# Editing a nanobody against an archaeal PIN domain-containing protein, loop by loop

The target is a PIN domain-containing protein from Archaea.

Target sequence: MEEILYDTNILIDLLKQNTENIKGYTTALNIVEYPKILKIKQLNIIYPTPRDYKTAITISKNLYKKGKPVPAIDIITAAIAINRKLTLLTKNIHFKYIKEVEEKLQLKLIKHSFSIKPS

Starting nanobody, with residues counted straight along the chain: QVQLQESGGGLVQAGGSLRLSCAVSGSGFLIETIDWYRQAPGKQRELVASLDLDGNTNYADSVKGRFTITRDNAKNTVYLQMNSLKPEDTAVYYCHAYAVDLTRGLSEEDYWGQGTQVTVSS

This is the structural model for those sequences.
């Protein structure tokens, strides 16, 4: 039922808890970043399209106007989520900044009660 | 979904040590934290130790330096090593997980074990 796009940091956590099978999506870019993601079964892999880059460029322009630079890979990930109406599950605070300029982003940001991101 | 099973409780002399285990099972979840709580007779349940998947820990002041929370990812088991035990540590110890349900709207849910009794005699 849930249409989830998993960011790399979430997939790393799922691997730590011995998840072998989960439904949902990730991007080819996340797999390049962390190839062990391929151990998780039933995960659908999205390859960025020209439309995704067009969306990403629009988001980047708006972030620039606000003085809030965000790495390009995060902007492309957000664009994919928006274009496919997926909920992005992540620990990365940069997506909060993206949502501020692109309200259409469906975001579930995981926060930890006693840490701002270790290492 | 998430099932938590504690073990390792018992009777121990003051100054002794005990290791509690919490076996985690189930599917369709992402654990944010695994925690140990305790409840002494006539008292409210209190947080003892907390561990997230990044390895960050937090401890109640009353147990700092004596208790250590760890995780064995291969066994999906979280441990509470309790050293230098005091009679004041006598309580039922509960394993708790705060987790995201990946099958139902990404809701964050609390899961509790049944508890294990720790009794520290003077």
């Amino acid at each position: 039922m849930e249409e989830i796009l998993y960011d790399t940091n979430i997939l790393i956590d799922l691997l730590k808890q011995n998840t072998e099978n989960i439904k949902g999506y990730t991007t080819a870019l996340n797999i390049v970043e962390y190839p062990k993601i391929l151990k998780i079964k039933q995960l659908n892999i999205i390859y960025p399209t020209p439309r995704d880059y067009k969306t990403a460029i629009t988001i980047s322009k708006n972030l620039y106007k606000k003085g809030k630079p965000v790495p390009a890979i995060d902007i492309i990930t957000a664009a994919i989520a928006i274009n496919r109406k997926l909920t992005l599950l992540t620990k990365n605070i940069h997506f909060k900044y993206i949502k501020e300029v692109e309200e259409k982003l469906q975001l579930k940001l995981i926060k930890h009660s006693f840490s701002i991101k270790p290492s | 979904q998430v099932q938590l099973q504690e073990s390792g409780g018992g009777l121990v002399q003051a100054g002794g040590s005990l290791r509690l285990s919490c076996a985690v099972s189930g599917s369709g979840f992402l654990i944010e934290t695994i925690d140990w709580y305790r409840q002494a007779p006539g008292k409210q349940r209190e947080l003892v130790a907390s561990l997230d998947l990044d390895g960050n820990t937090n401890y109640a002041d009353s147990v700092k330096g004596r208790f250590t929370i760890t995780r064995d990812n291969a066994k999906n088991t979280v441990y509470l090593q309790m050293n230098s035990l005091k009679p004041e540590d006598t309580a039922v110890y509960y394993c708790h997980a705060y987790a995201v349900d990946l099958t139902r709207g990404l809701s964050e849910e609390d899961y509790w074990g049944q508890g294990t009794q720790v009794t520290v005699s003077s």

Everything below, structures and outcomes alike, is computed; nobody has tested any of these effects at the bench.

## CDR2 and CDR1 around Asp13, Ile110 and Phe114

The first variant carries L53K + N58M, both in CDR2. In the starting design, binder Leu53 packs against the target's Asp13, and binder Asn58 lies against the target's Phe114. If L53K + N58M is made, the binder is predicted to bind the target much worse, so the starting design remains the incumbent. The model no longer settles on a trustworthy placement, so there are no new contacts to read. A lysine near Asp13 looks reasonable on charge alone, so simple charge matching doesn't explain the drop.

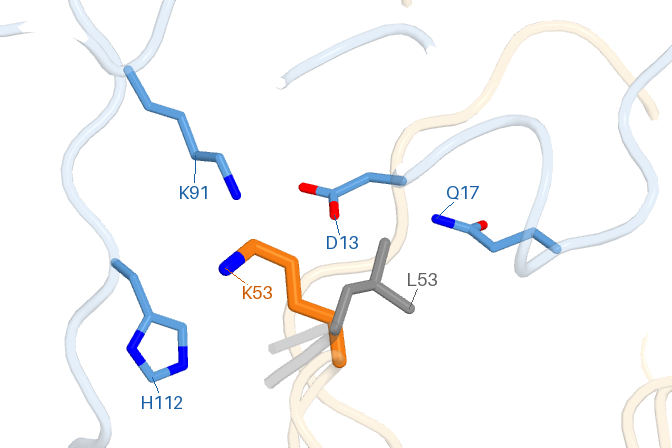
L53K in close-up, with the old side chain in gray, the new one in orange and target residues Asp13, Gln17, Lys91 and His112 in blue. Each close-up shows one of several predicted models, with close polar atoms joined by dashes; the description keeps to bonds found in a majority of the models.

Next comes L30F + E32W in CDR1. Binder Leu30 nestles among the target's Ile10, Asp13 and Leu14, while binder Glu32 packs on the target's Ile110. Carrying L30F + E32W, the binder is predicted to bind far worse than the incumbent, which stays. Again the pose can't be trusted. Both new side chains are bulky aromatics, and a likely reason is that there isn't room for that much extra size.

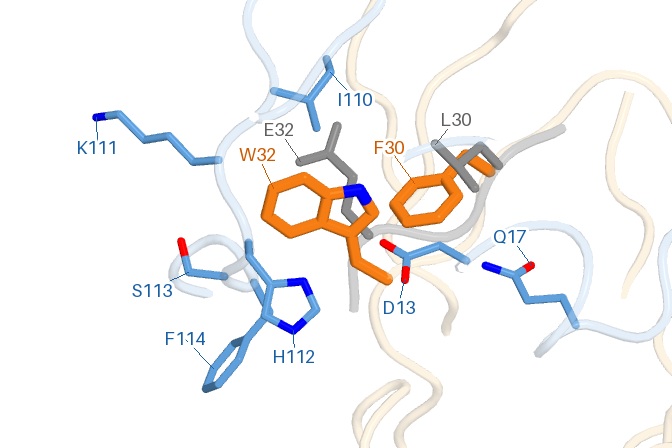
L30F and E32W in close-up, with target residues including Asp13, Gln17, Ile110 and Phe114.

## CDR1 and CDR3 beside Gln17 and Leu89

I31K + L106K puts one lysine in CDR1 and another in CDR3. Binder Ile31 makes a hydrogen bond to the target's Gln17 through its backbone. Binder Leu106 packs against Glu2, Ile4, Leu89 and Lys108 of the target. Computed for I31K + L106K: much weaker binding to the target, and the edits are dropped. No reliable pose comes out. At position 106, the new positive charge would probably sit poorly beside greasy Ile4 and Leu89 and like-charged Lys108, but the pair was tried together, so the blame can't be divided.

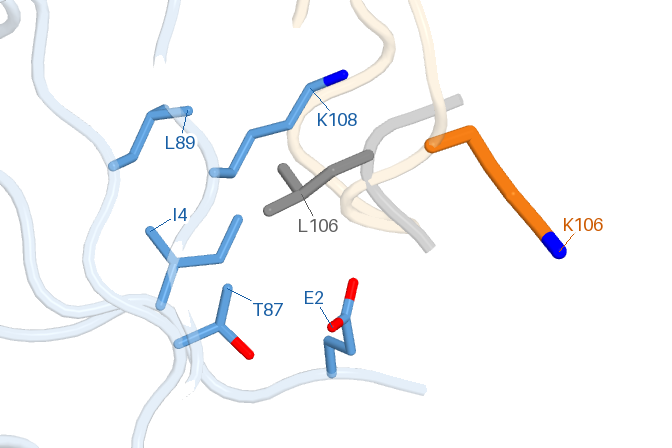
L106K in close-up, with target residues Glu2, Ile4, Thr87, Leu89 and Lys108.

## Positions 56 and 58 beside Phe114

N56V + N58F changes two CDR2 neighbors that both pack on the target's Phe114. If N56V + N58F is made, the binder is expected to bind the target worse, though this isn't one of the big drops. The incumbent is unchanged. Val56 now only grazes Phe114, Phe58 still packs on it, and binder Asp35 picks up a salt bridge with the target's Lys117. Since a contact is gained as well as weakened, the list doesn't really explain the loss.

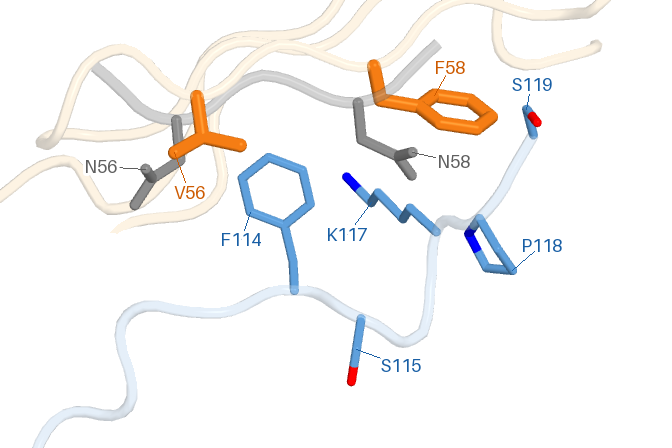
N56V and N58F in close-up, with target residues Phe114, Ser115, Lys117, Pro118 and Ser119.

The next variant, N58G + D101S, returns to position 58, where Asn packs on Phe114, and adds a CDR3 edit at Asp101, which has no steady contact with the target. Carrying N58G + D101S, the binder is predicted to bind better than the incumbent, and both edits are carried forward. Gly58 just brushes the target's Phe114 and Ile116, and Ser101 still touches nothing consistently. The contacts don't explain the gain, and the two edits can't be separated.

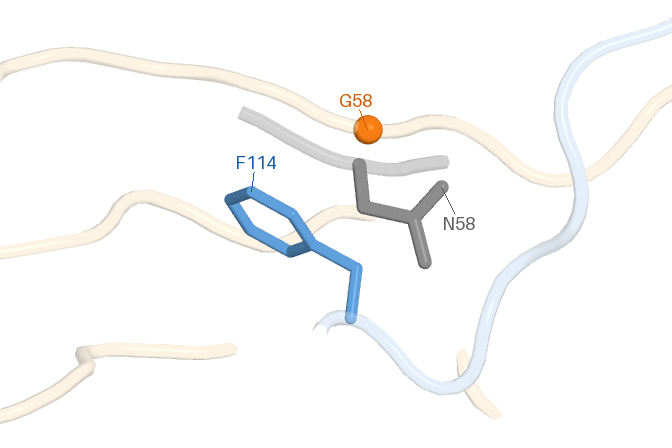
N58G in close-up, with target residue Phe114.

## CDR3 and CDR2 near Tyr6, Lys91 and Lys108

G58L + L102K tests the new glycine and a CDR3 leucine. Binder Gly58 has only its light touch on Phe114 and Ile116, whereas binder Leu102 packs on the target's Tyr6 and Leu14. Computed for G58L + L102K: far weaker binding to the target, so neither edit is kept. The pose is unreliable. Swapping an uncharged leucine for a charged lysine beside Leu14 is a plausible part of the problem, though G58L may contribute too.

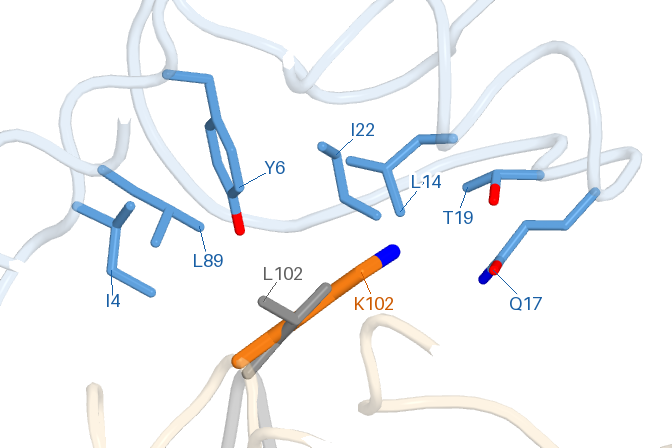
L102K in close-up, the variant laid onto the earlier design's pose, with target residues including Tyr6, Leu14 and Ile22.

D54L + E108Y removes two acids. Binder Asp54 in CDR2 forms a salt bridge with the target's Lys91, despite sitting near the like-charged Asp13. Binder Glu108 in CDR3 forms one with the target's Lys108. If D54L + E108Y is made, the binder is predicted to bind the target much worse, and the incumbent stands. The model offers no dependable pose. The probable reason is plain: neither leucine nor tyrosine carries the negative charge needed to pair with those lysines.

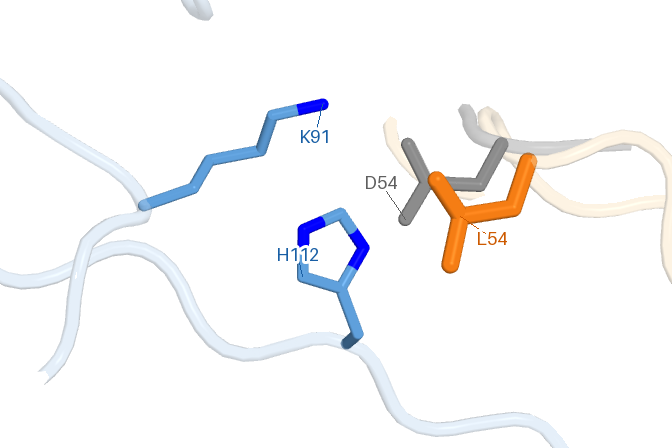
D54L in close-up, with target residues Lys91 and His112.

## CDR2 and CDR3 around Asp13, Ile110 and Asn21

L53I + V100L makes two conservative swaps. Binder Leu53 packs on the target's Asp13, and binder Val100 in CDR3 lightly touches Ile110. Carrying L53I + V100L, the binder is modelled to bind better than the incumbent, and both edits are carried forward. Ile53 keeps its place on Asp13, while Leu100 now packs on the target's Leu89. Elsewhere, binder Ile31 gains packing on Gln17, the Phe29 backbone hydrogen bond moves from Gln17 to Thr19, and binder Ser50 loses its packing on Phe114. The larger greasy side chain at 100 may help by reaching Leu89, but the variant doesn't isolate it.

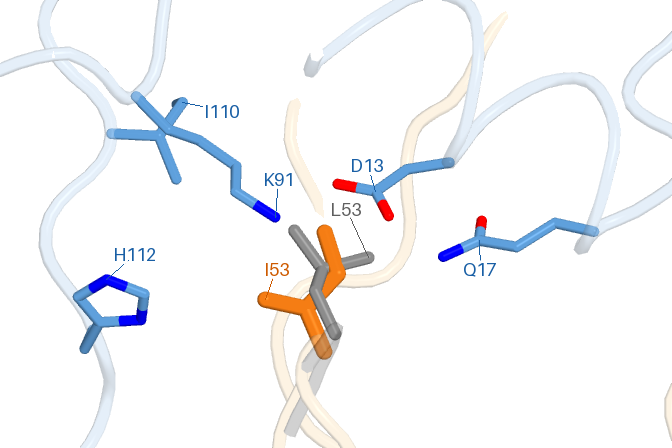
L53I in close-up, with target residues Asp13, Gln17, Lys91, Ile110 and His112.

G58P + T103M edits two positions with little contact: binder Gly58 grazes the target's Ile116, and binder Thr103 in CDR3 grazes Asn21. Computed for G58P + T103M: much weaker binding to the target. The incumbent remains, and the pose is lost. Proline is far more rigid than glycine, which may be the trouble at 58, but T103M could equally be involved.

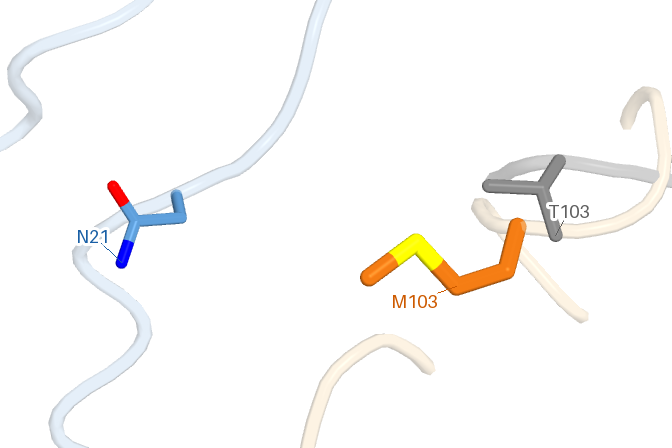
T103M in close-up, with target residue Asn21.

## CDR1 along Ile110, Leu14 and Gln17

E32L + I34T comes next. Binder Glu32 packs on the target's Ile110, and binder Ile34 has no steady target contact. If E32L + I34T is made, the binder is predicted to bind the target better, and both edits join the incumbent. Leu32 still packs on Ile110, and Thr34 still makes no steady contact. A greasy side chain should suit Ile110 better than a charged one, though I34T may have a share in the gain.

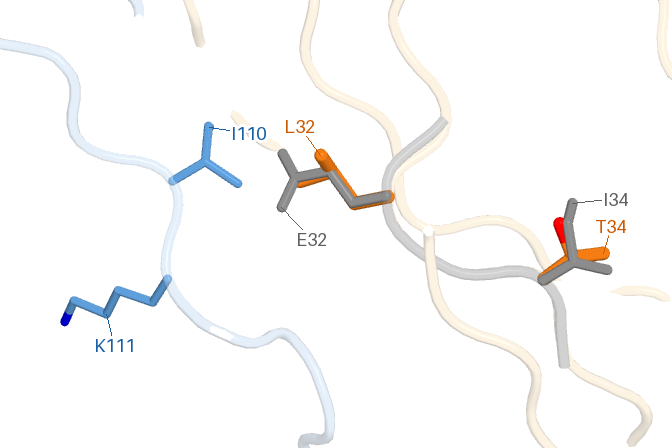
E32L and I34T in close-up, with target residues Ile110 and Lys111.

F29R + L30S alters two adjacent residues. Binder Phe29 brushes the target's Leu14, Gln17 and Thr19, while Leu30 packs on Ile10, Asp13 and Leu14. Carrying F29R + L30S, the binder is expected to bind far worse than the incumbent, so both are discarded. No credible pose survives. Serine is small and polar, and probably can't replace leucine's greasy contact with Ile10 and Leu14; the part played by F29R is unknown.

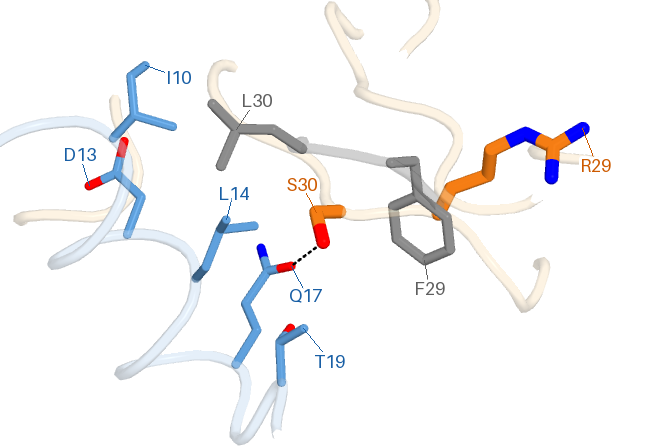
F29R and L30S in close-up, with target residues Ile10, Asp13, Leu14, Gln17 and Thr19.

F29S + T33A + Y98L + D110H is a larger bundle. Binder Phe29 has the same light contacts as before, and binder Thr33 brushes the target's Ser113. Tyr98 and Asp110, both in CDR3, have no steady target contact. Computed for the four edits: tighter binding to the target, and all four are carried forward. Ser29 grazes Leu14 and Gln17, and Ala33 now packs on Phe114. Leu98 and His110 remain without steady contacts. Binder Asn56 loses its packing on Phe114, and Glu108 loses its packing on Lys108. Small, uncharged Ala33 may suit Phe114, but nothing here shows which edit matters.

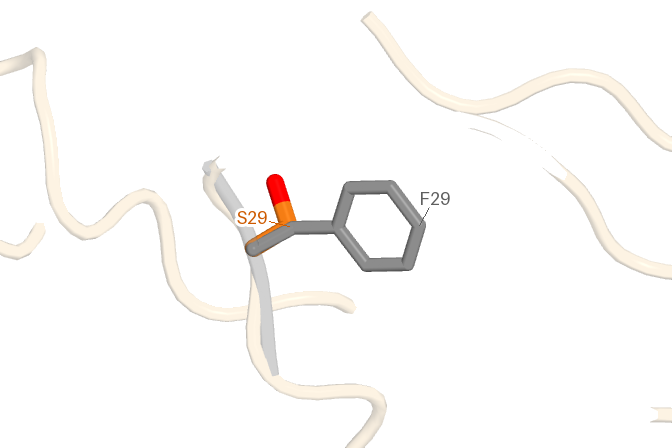
F29S in close-up, where no target residue is close enough to be drawn.

S29Y + S107E follows. Binder Ser29 grazes Leu14 and Gln17 on the target, and binder Ser107 in CDR3 has no steady contact. If S29Y + S107E is made, the binder is predicted to bind the target about equally well, so the incumbent stays as it is. Tyr29 makes the same light contacts and Glu107 still makes no steady one. Binder Leu106 gains packing on Glu2 while Leu102 loses Leu14, a trade consistent with little net change.

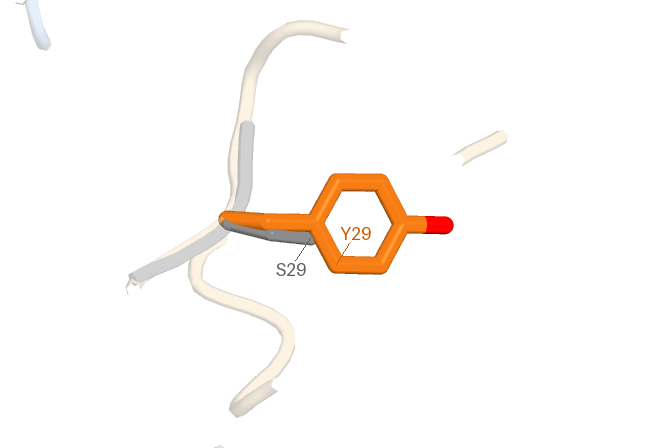
S29Y in close-up, where no target residue is close enough to be drawn.

## Positions 32, 52, 53 and 100

L32P + D52N pairs CDR1 with CDR2. Binder Leu32 packs on the target's Ile110, and binder Asp52 packs on Phe114. Carrying L32P + D52N, the binder is predicted to bind much worse than the incumbent, which is kept. Pro32 still packs on Ile110, but Asn52 only skims His112 and Ser113. Binder Ile31 loses its packing on Gln17, and Asn73 loses its packing on Lys16. There are gains too: a Ser29 backbone hydrogen bond to Gln17, Ile53 on Lys16 and Leu106 on Leu89. This mixed picture doesn't account for so large a drop.

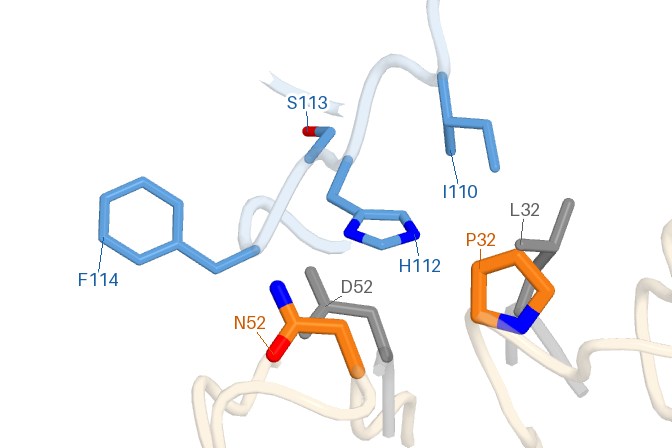
L32P and D52N in close-up, with target residues Ile110, His112, Ser113 and Phe114.

I53V + L100G trims two side chains. Binder Ile53 packs on the target's Asp13, and binder Leu100 packs on Leu89 and Ile110. Computed for I53V + L100G: far weaker binding to the target, and neither edit is adopted. Val53 still packs on Asp13, but Gly100 has no steady contact, the whole pose shifts, and binder Leu102 comes off Ile22. New hydrogen bonds from Ser27 to Asn21 and from the Gly28 backbone to the Glu20 backbone don't make up for it. Losing the greasy side chain at 100 is the likelier cause, though the edits weren't tested apart.

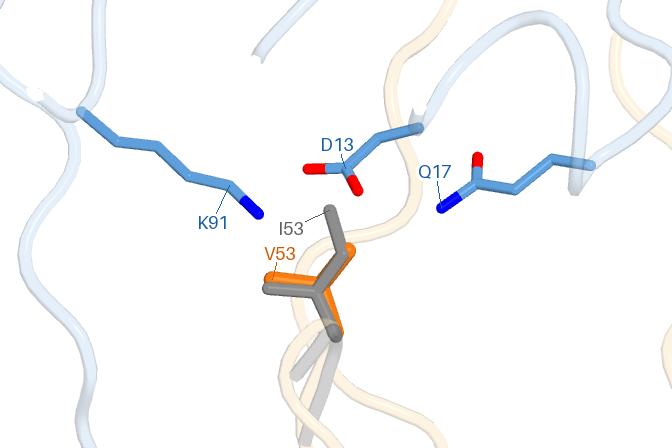
I53V in close-up, with target residues Asp13, Gln17 and Lys91.

The overall best is therefore the variant that added F29S + T33A + Y98L + D110H to the earlier gains. It is predicted to bind far better than the starting design.

Final sequence: QVQLQESGGGLVQAGGSLRLSCAVSGSGSLILATDWYRQAPGKQRELVASLDIDGNTGYADSVKGRFTITRDNAKNTVYLQMNSLKPEDTAVYYCHALALSLTRGLSEEHYWGQGTQVTVSS

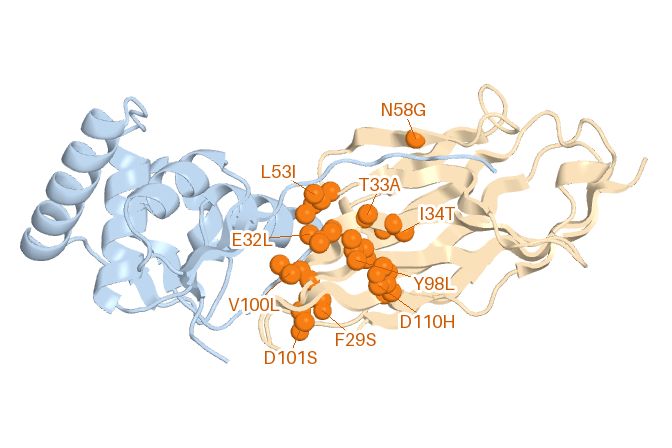
The whole final complex, with the target in pale blue, the binder in pale orange and the side chains that differ from the start as orange spheres.

## What this target wants from a binder

The predictions favor greasy, well-fitted side chains at the core. Leu30 serves Ile10 and Leu14, and the variants with Phe or Ser there both fell sharply. Leu32 suits Ile110; the variants with Trp or Pro fared badly. In CDR3, Leu100, Leu102 and Leu106 cover Leu89, Ile110, Tyr6, Leu14, Ile22 and Ile4, and every variant that put lysine or glycine at one of them lost heavily.

Around that core, they favor acids facing lysines: Asp54 with Lys91, and Glu108 with Lys108. Framework Asn73 and Asn76, never varied, hydrogen-bond to Asn18, with Asn73 using its backbone.

At position 53, Ile appears in the best design, while the variants with Lys or Val did poorly. At 58, Gly is favored, and Met, Phe, Leu and Pro all came with losses. Position 29 looks tolerant of Ser or Tyr, but the variant with Arg failed. Nearly all these edits traveled in company, so each single-position lesson is a lead to test alone. What to avoid is clearer: lysines in the greasy CDR3 patch, bulk or proline at 58, and giving up the acids that face Lys91 and Lys108.